A tyrosine sits among leucines and acidic side chains at this binding site, on the beta-barrel domain of an Acinetobacter outer membrane protein.

Target: MKKILSIGTLSLISTFALANSPAILQSGEPLPAGAQIDAPQNLGSKSNVSVPVAVAAGYAGSKVGSSDLGGDERFNGFFINVSVPVYSKTNFYTEYEYQDASDMDFNEFSAGMQYKVLENDKTYLTAGLGLGYAWMDESAEGYSLELGYLTIPLHFELGYKIQPNIDVFGNLGYKWFINQKGEACIYGVCAEGSSSDLNIDGMTYKAGLRYTF

Starting 93-residue minibinder: QRRDDDDDDEEREKVRKVARELRELVKNNWRFQIILTIFLKFAPKFDDDDDDDDDRPRIIYTFLKRLLPIAKKRLRRNRARDDDDDDAAAAAA

The predicted pose of the binder on its target:
């Protein structure tokens, strides 16, 4: 219970730190800081006025597995995403996903970048790449299973602006899960470790709405 | 009492036999494949580690034997569900 709250807190701090970080690049400049004149400027600044922040949510699903695990498992659930622009065609995002399949729960936090490959007045297409951490767990009579994965999501998103600040979109991708933890218990007897034999991968698909502030 | 490599080889063979049986039983069950993989690679992890090499095959064997009835119960539940569907279809015919 408390461990879950700690993980959520860390994710929020990381998102906030990225949004508020001063430009670290500035520390490498040898020239005088006093050359900064009295001219009003926001170099390295936290000018927070009108920074467009977008929040998205919707359906998230995936079909992931491996041949060593007898094929794929289909997960269904939802996601919540927060994104901010960082370059002219590039957004940084953070995302939480919850999905399940039968008795197994799938939770993931991730962050990454999306680049607008095509854009016109009402439509856009992005290519995105990220990093995340997923934990999957299942408990049933007589056994429990806990898995942890480093994730690498790669995805393409096609969106349509139904209003100036509201998009509807679909997202298709592929995600690699690199095992970091595997623990199984049967009647209190446990084994744990990590192995590439537990790695999984597969297709991901999302549909949702994005509101830009 | 002294134990030698013959006892270890016998217990390793017991583990192999049970693991083979489990692999055949749970060939298409995603979660039991994961559980089997974890235990074959990392068991046991719990508590006392003073005699890990001497006790490892016996602990793995005990654990896999506990997994067998769980897997069989789940597979029988799935077969019973399938048989009930077949019986209902036959009764409707």
């Amino acid at each position: 219970m408390k461990k879950i709250l700690s993980i959520g807190t860390l994710s929020l701090i990381s998102t906030f730190a990225l949004a508020n970080s001063p430009a670290i690049l500035q520390s490498g400049e040898p020239l005088p800081a006093g050359a900064q004149i009295d001219a009003p400027q926001n170099l390295g600044s936290k000018s927070n006025v009108s920074v467009p922040v977008a929040v998205a949510a919707g359906y998230a699903g995936s079909k992931v597995g491996s041949s060593d695990l007898g094929g794929d498992e289909r997960f269904n659930g939802f996601f919540i995403n927060v994104s901010v622009p960082v370059y002219s065609k590039t957004n940084f995002y953070t995302e939480y996903e919850y999905q399940d399949a039968s008795d197994m729960d799938f939770n993931e936090f991730s962050a990454g970048m999306q680049y607008k490959v095509l854009e016109n007045d009402k439509t856009y297409l992005t290519a995105g790449l990220g990093l995340g951490y997923a934990w999957m767990d299942e408990s049933a009579e007589g056994y429990s299973l806990e898995l942890g994965y480093l994730t690498i999501p790669l995805h393409f998103e096609l969106g349509y602006k139904i209003q100036p600040n509201i998009d509807v979109f679909g997202n298709l991708g592929y995600k690699w899960f690199i095992n970091q933890k595997g623990e199984a218990c049967i009647y209190g007897v446990c084994a744990e470790g990590s192995s590439s034999d537990l790695n999984i991968d597969g297709m991901t698909y999302k549909a949702g709405l994005r509101y830009t502030f | 009492q002294r134990r030698d490599d013959d006892d270890d080889d016998e217990e390793r063979e017991k583990v192999r036999k049970v693991a083979r049986e489990l692999r055949e039983l749970v060939k298409n069950n995603w979660r039991f494949q994961i559980i089997l993989t974890i235990f074959l690679k990392f068991a046991p992890k719990f508590d006392d580690d003073d005699d890990d090499d001497d006790d490892r095959p016996r602990i793995i064997y005990t654990f896999l034997k506990r997994l067998l009835p769980i897997a069989k119960k789940r597979l029988r539940r799935n077969r019973a569900r399938d048989d009930d569907d077949d019986d209902a279809a036959a009764a409707a015919a």

All structures and outcomes here are a model's predictions, not laboratory measurements.

That tyrosine, the target's Tyr143, meets both the second and third helices of the binder. Every substitution is in the binder, and each mutant is compared with the baseline, the best design so far.

## Mutant 1

Problem: True or false: phenylalanine 32 to leucine, phenylalanine 39 to arginine, phenylalanine 42 to isoleucine and arginine 66 to glutamine together strengthen binding?

Solution: False; predicted binding gets weaker, and the baseline stays. Originally Phe32 lies against the target's Tyr143, Phe39 against Ala184, Cys190 and Ala191, Phe42 along Glu192 to Ser195, and Arg66 against Ile186. The mutant cannot be placed reliably. Losing aromatic surface and putting charge on a nonpolar patch are plausible costs.

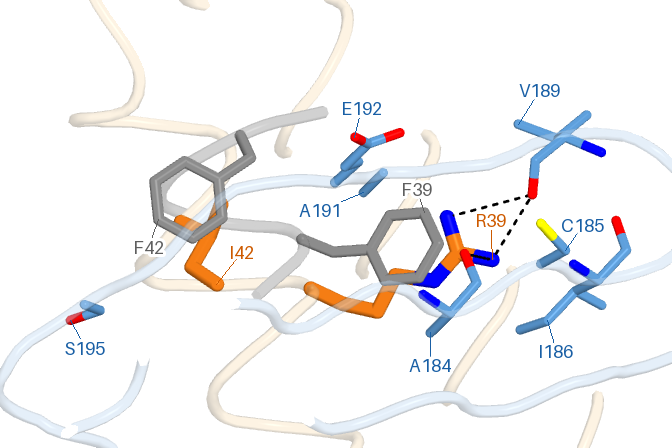
Phenylalanine 42 to isoleucine and phenylalanine 39 to arginine near Ala184, Ala191 and Glu192, with old side chains gray, new ones orange and target residues blue. These views use one predicted model apiece and draw its polar contacts as dashes; only those that persist from model to model count as bonds in the text.

## Mutant 2

Problem: Do arginine 31 to alanine, phenylalanine 32 to methionine, phenylalanine 42 to proline and alanine 43 to glycine improve, impair or maintain binding?

Solution: They likely maintain it, and none is kept. Arg31 had a salt bridge to the target's Glu138, and Ala43 grazed Ala191. Both contacting phenylalanines also go, and proline tends to break helices. With the new pose uncertain, contacts cannot explain the tolerance.

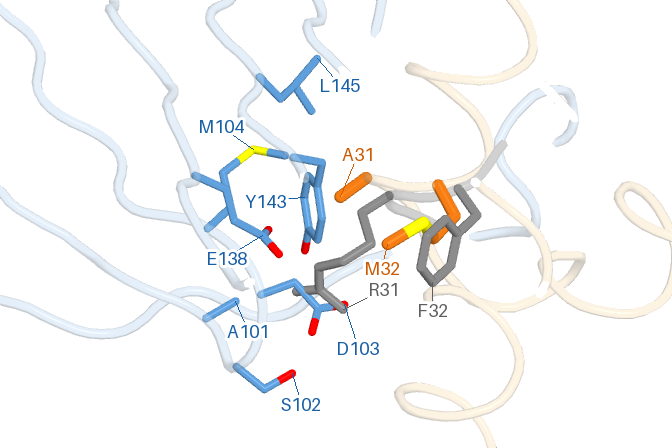
Arginine 31 to alanine and phenylalanine 32 to methionine near the target's Glu138 and Tyr143.

## Mutant 3

Problem: Would proline 44 to arginine with arginine 74 to tyrosine disrupt binding?

Solution: No, predicted binding looks undisturbed, and the baseline stands. Pro44, in a loop, only brushes the target's Cys190. Arg74, on the third helix, forms a salt bridge with Asp103 and a hydrogen bond with Tyr143. Tyrosine cannot supply that charge, but no dependable pose shows whether anything compensates.

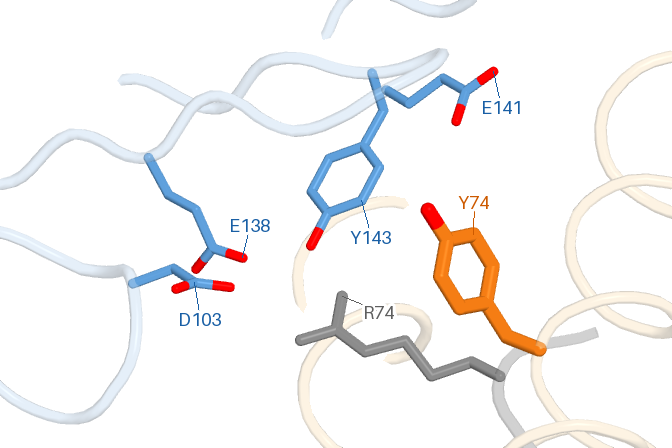
Arginine 74 to tyrosine, laid onto the earlier design's pose, near the target's Asp103, Glu138 and Tyr143.

## Mutant 4

Problem: Would phenylalanine 39 to tryptophan with leucine 67 to tyrosine be a gain or a loss?

Solution: Neither, by prediction, so both are dropped. Phe39 covers the target's Ala184, Cys190 and Ala191, while Leu67 meets Ile186. Larger rings might preserve nonpolar contact, though their placement is unresolved.

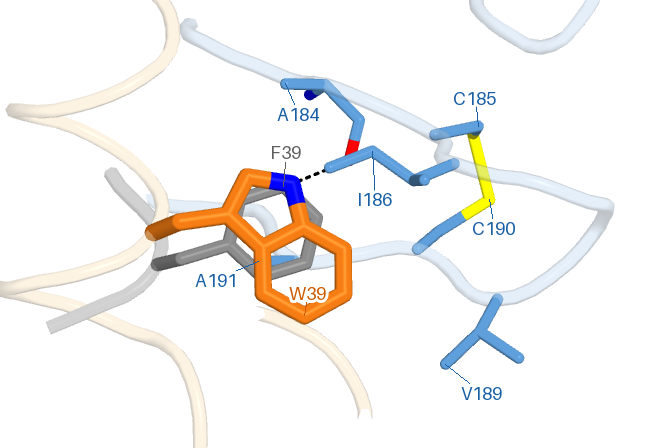
Phenylalanine 39 to tryptophan near the target's Ala184, Cys190 and Ala191.

## Mutant 5

Problem: Will arginine 31 to alanine with aspartate 47 to proline let the binder engage more strongly?

Solution: Yes, more strongly in the model, and both join the baseline. Ala31 gives up the salt bridge to the target's Glu138 and lightly touches Met104, Glu138 and Leu145. Loop position 47 makes no lasting contact either way. Alanine may relieve crowding, or proline may stiffen the loop; their effects cannot be separated.

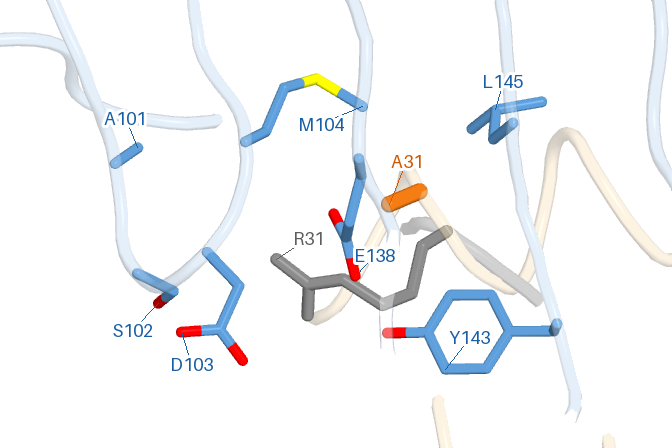
Arginine 31 to alanine near the target's Met104, Glu138 and Leu145.

## Mutant 6

Problem: True or false: phenylalanine 39 to methionine, isoleucine 70 to tyrosine, arginine 74 to serine and arginine 81 to serine together strengthen binding?

Solution: False; modelled binding weakens, and none is kept. In the baseline, Phe39 meets the target's Ala184, Ile186 and Ala191, and Ile70 rests on Gly142, Tyr143 and Tyr187. Arg74 now pairs with Glu138, while Arg81 has no stable partner. The mutant's pose is uncertain, but tyrosine may fit poorly where isoleucine sat.

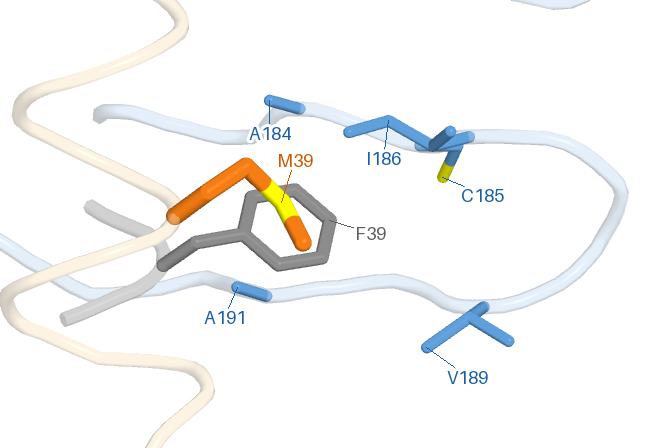
Phenylalanine 39 to methionine near the target's Ala184, Ile186 and Ala191.

## Mutant 7

Problem: Do phenylalanine 42 to tyrosine and leucine 67 to glutamate improve, impair or maintain binding?

Solution: They likely impair it, so the baseline holds. Phe42 lies along the target's Glu192, Gly193 and Ser194, and Leu67 against Ile186. No trustworthy pose emerges. Charge beside that isoleucine could be costly, as could the added hydroxyl at 42.

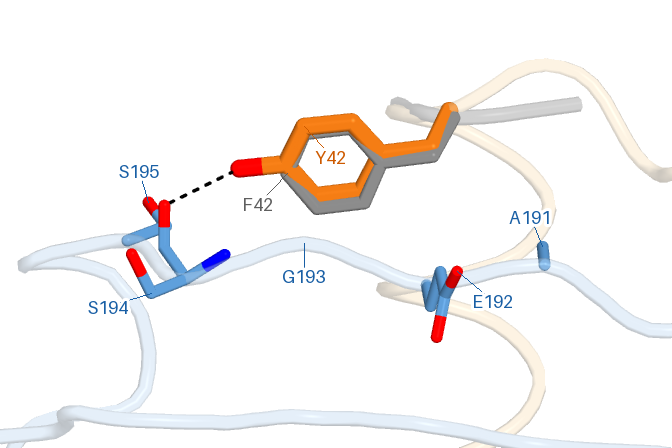
Phenylalanine 42 to tyrosine near the target's Glu192, Gly193 and Ser194.

## Mutant 8

Problem: Would alanine 31 to arginine with phenylalanine 42 to asparagine disrupt binding?

Solution: Yes, predicted binding suffers, and both are discarded. A long side chain returns beside the target's Glu138, and a small amide replaces the ring over Gly193. Either could contribute, and the model cannot settle whether the old salt bridge returns.

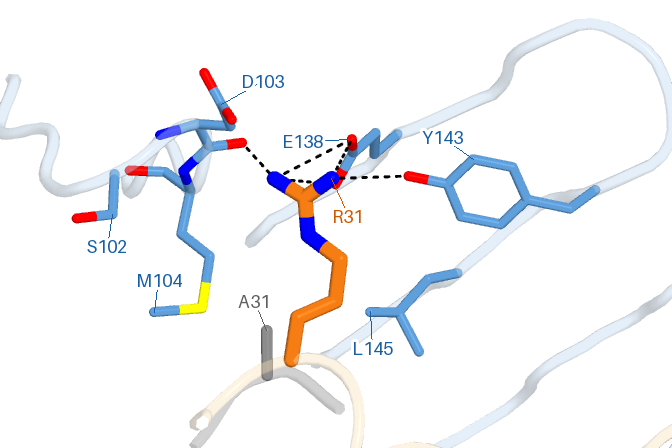
Alanine 31 to arginine near the target's Met104, Glu138 and Leu145.

## Mutant 9

Problem: Would phenylalanine 39 to isoleucine with asparagine 78 to arginine be a gain or a loss?

Solution: A large predicted gain, and both are carried forward. Where Phe39 pressed on the target's Ala184, Ile186 and Ala191, Ile39 just brushes Ile186 and Ala191. Position 78 has no persistent contact before or after. Elsewhere, the binder's Phe63 reaches Cys190 and Arg74 packs against Asp103, while Ile34 leaves Leu198. A compact branched side chain may let the helices settle better, though Arg78 could also help this acidic target attract the binder.

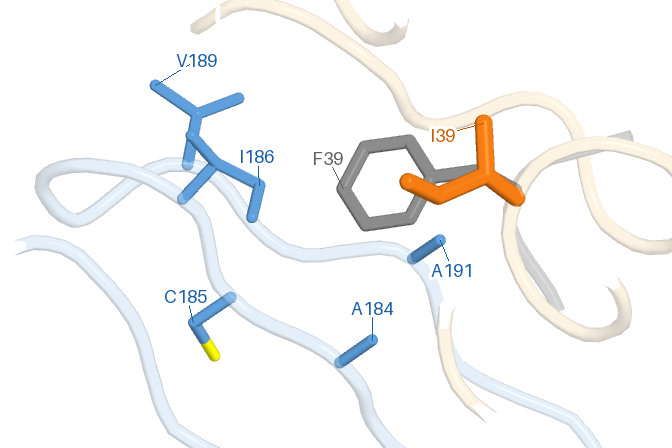
Phenylalanine 39 to isoleucine near the target's Ala184, Ile186 and Ala191.

## Mutant 10

Problem: Will proline 44 to isoleucine with isoleucine 70 to methionine let the binder engage more strongly?

Solution: No, far less strongly by prediction, and neither is kept. Ile44 adds faint contact with the target's Val189, Cys190 and Ala191. Met70 keeps Gly142, Tyr143 and Tyr187 as neighbors, while the binder's Lys73 loses its salt bridge to Glu141. These shifts hardly explain so large a drop; replacing rigid residues with more flexible ones may matter.

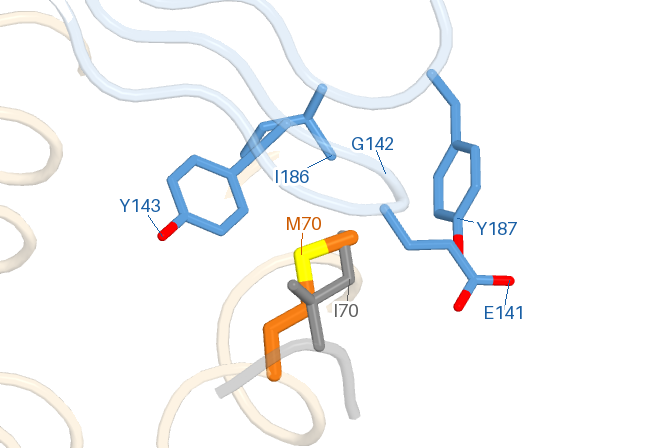
Isoleucine 70 to methionine near the target's Gly142, Tyr143 and Tyr187.

## Mutant 11

Problem: True or false: phenylalanine 46 to arginine with lysine 73 to arginine strengthens binding?

Solution: False; predicted binding is essentially unchanged, and the baseline remains. Loop residue 46 loses its hold on the target's Val189, and position 73 its salt bridge to Glu141. Both contacts appear dispensable.

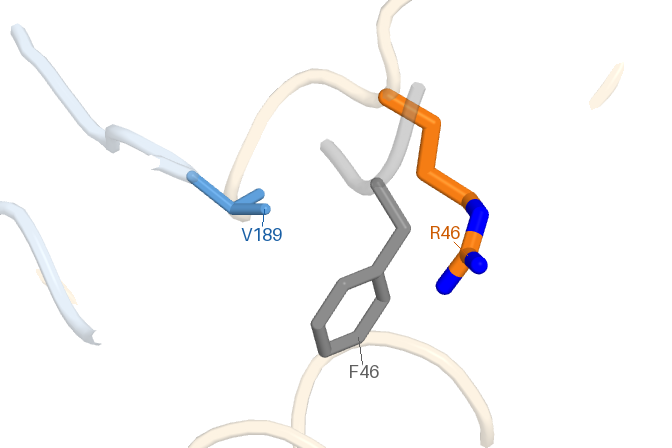
Phenylalanine 46 to arginine near the target's Val189.

## Mutant 12

Problem: Do lysine 41 to asparagine and isoleucine 70 to asparagine improve, impair or maintain binding?

Solution: They likely impair it severely, and both are dropped. Lys41 lies against the target's Ser195 and forms a salt bridge with Asp197, while Ile70 fits against Tyr143 and Tyr187. The mutant has no reliable pose. Asparagine offers neither lysine's charge nor isoleucine's nonpolar surface, so both sites may suffer.

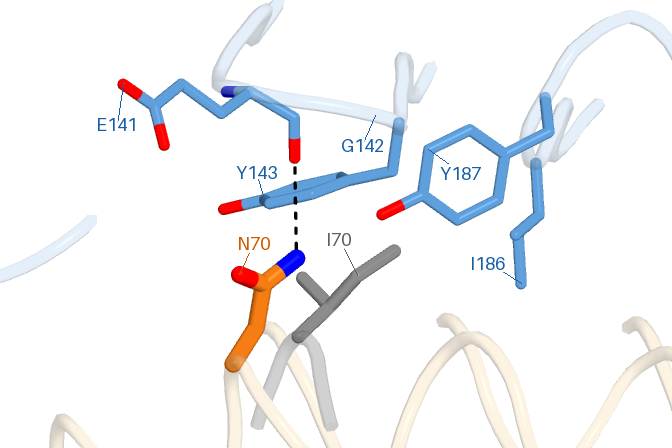
Isoleucine 70 to asparagine near the target's Gly142, Tyr143 and Tyr187.

## Mutant 13

Problem: Would isoleucine 35 to alanine with arginine 66 to aspartate disrupt binding?

Solution: Yes, modelled binding declines, and the baseline stays. Ile35 fills the space between the target's Tyr143, Leu145 and Ala184, which alanine scarcely reaches. Asp66 packs against Ile186 and Tyr187, whereas Arg66 only skimmed Ile186 and Val189. The binder's Ala31 gains Met104 and Leu67 gains Tyr143, but Phe42 loses Ser195 and Ile70 loses Gly142 and Tyr187. A cavity at 35 may shift the helices.

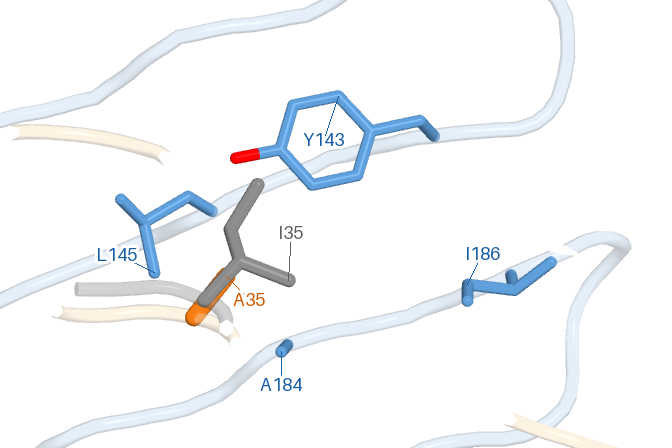
Isoleucine 35 to alanine near the target's Tyr143, Leu145 and Ala184.

## Mutant 14

Problem: Would asparagine 29 to aspartate with aspartate 85 to proline be a gain or a loss?

Solution: A predicted gain, and both enter the baseline. Neither loop position contacts the target steadily, before or after, and the binder's Arg74 stops packing against Asp103. Contacts do not explain the gain, although Asp29 might stabilize the start of the second helix.

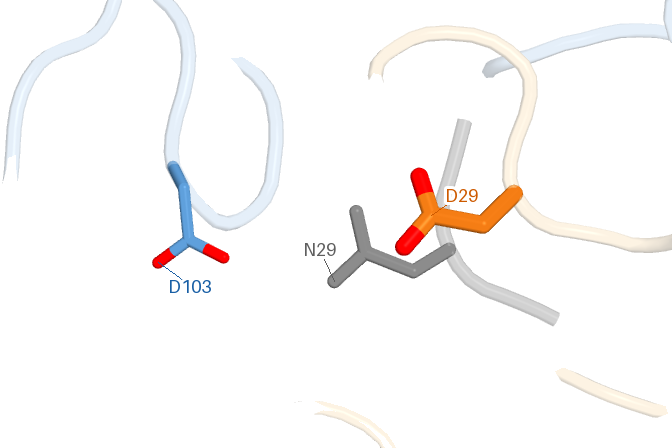
Asparagine 29 to aspartate, with the target's Asp103.

## Mutant 15

Problem: Will isoleucine 59 to leucine, phenylalanine 63 to threonine, arginine 66 to glutamate and leucine 67 to phenylalanine let the binder engage more strongly?

Solution: Yes, more strongly in the model, and all are kept. Leu59 newly grazes the target's Val189. Thr63 retains Ile186 but gives up Val189 and Cys190, and Glu66 rests on Tyr187 as arginine did. Phe67 packs against Ile186, which leucine only brushed. The binder's Ile39 also closes on Ile186, and Lys45 forms a backbone hydrogen bond with Cys190, while Lys73 loses Glu141. Moving bulk from 63 to 67 may enclose Ile186 better, though no substitution is tested alone.

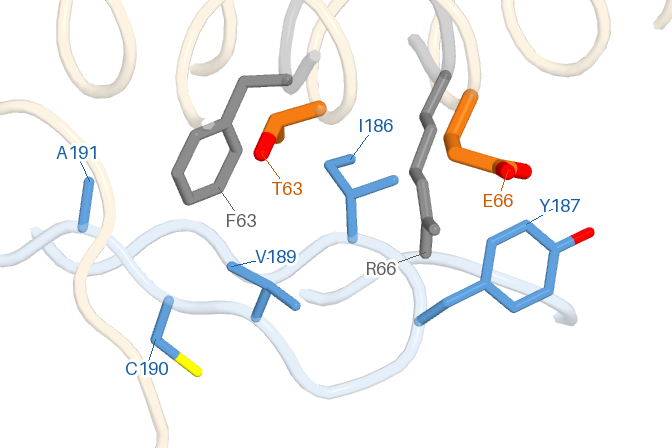
Phenylalanine 63 to threonine and arginine 66 to glutamate near the target's Ile186, Tyr187 and Val189.

## What the target wants

Mutant 15 is the best design overall, with a confidently modelled interface and far better predicted binding than the start.

Final sequence: QRRDDDDDDEEREKVRKVARELRELVKNDWAFQIILTIILKFAPKFPDDDDDDDDRPRLIYTTLKEFLPIAKKRLRRRRARDDDPDDAAAAAA

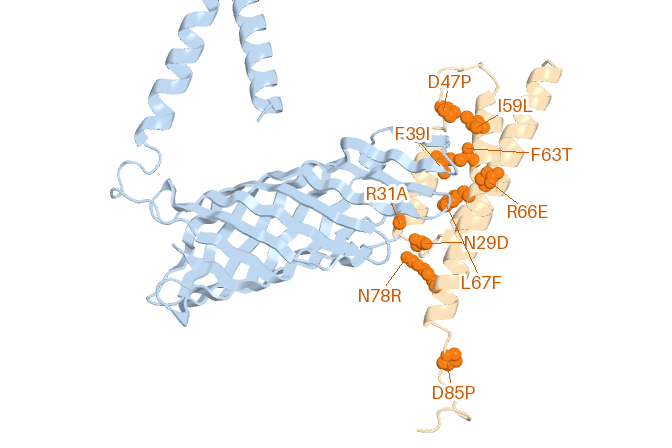
The final complex, with the target pale blue, the binder pale orange and side chains that differ from the start as orange spheres.

The predictions favor a largely nonpolar second helix. The binder's Trp30 sits against the target's Phe75, Met104 and Ile200, Ile34 against Leu69, Leu145 and Leu147, and Ile38 against Ala184, Ala191 and Leu198, though none of these was varied. Phe32 and Ile35 meet Tyr143, and Phe42 covers Glu192 to Ser195. The favored designs have a small residue at 31 and isoleucine at 39, which surrounds the target's Ile186 together with Thr63 and Phe67. Ile70 sits against Tyr143 and Tyr187.

Positive side chains meet the target's acids: Lys41 pairs with Asp197, Arg74 with Asp103 and Glu138, and Arg77 with Asp103. Salt bridges from 31 and 73 seem unnecessary.

The predictions argue against replacing Ile70, shrinking Ile35, putting charge at 39 or 67, and exchanging Phe42 for isoleucine, tyrosine or asparagine. Because substitutions always came in groups, these preferences remain inferences.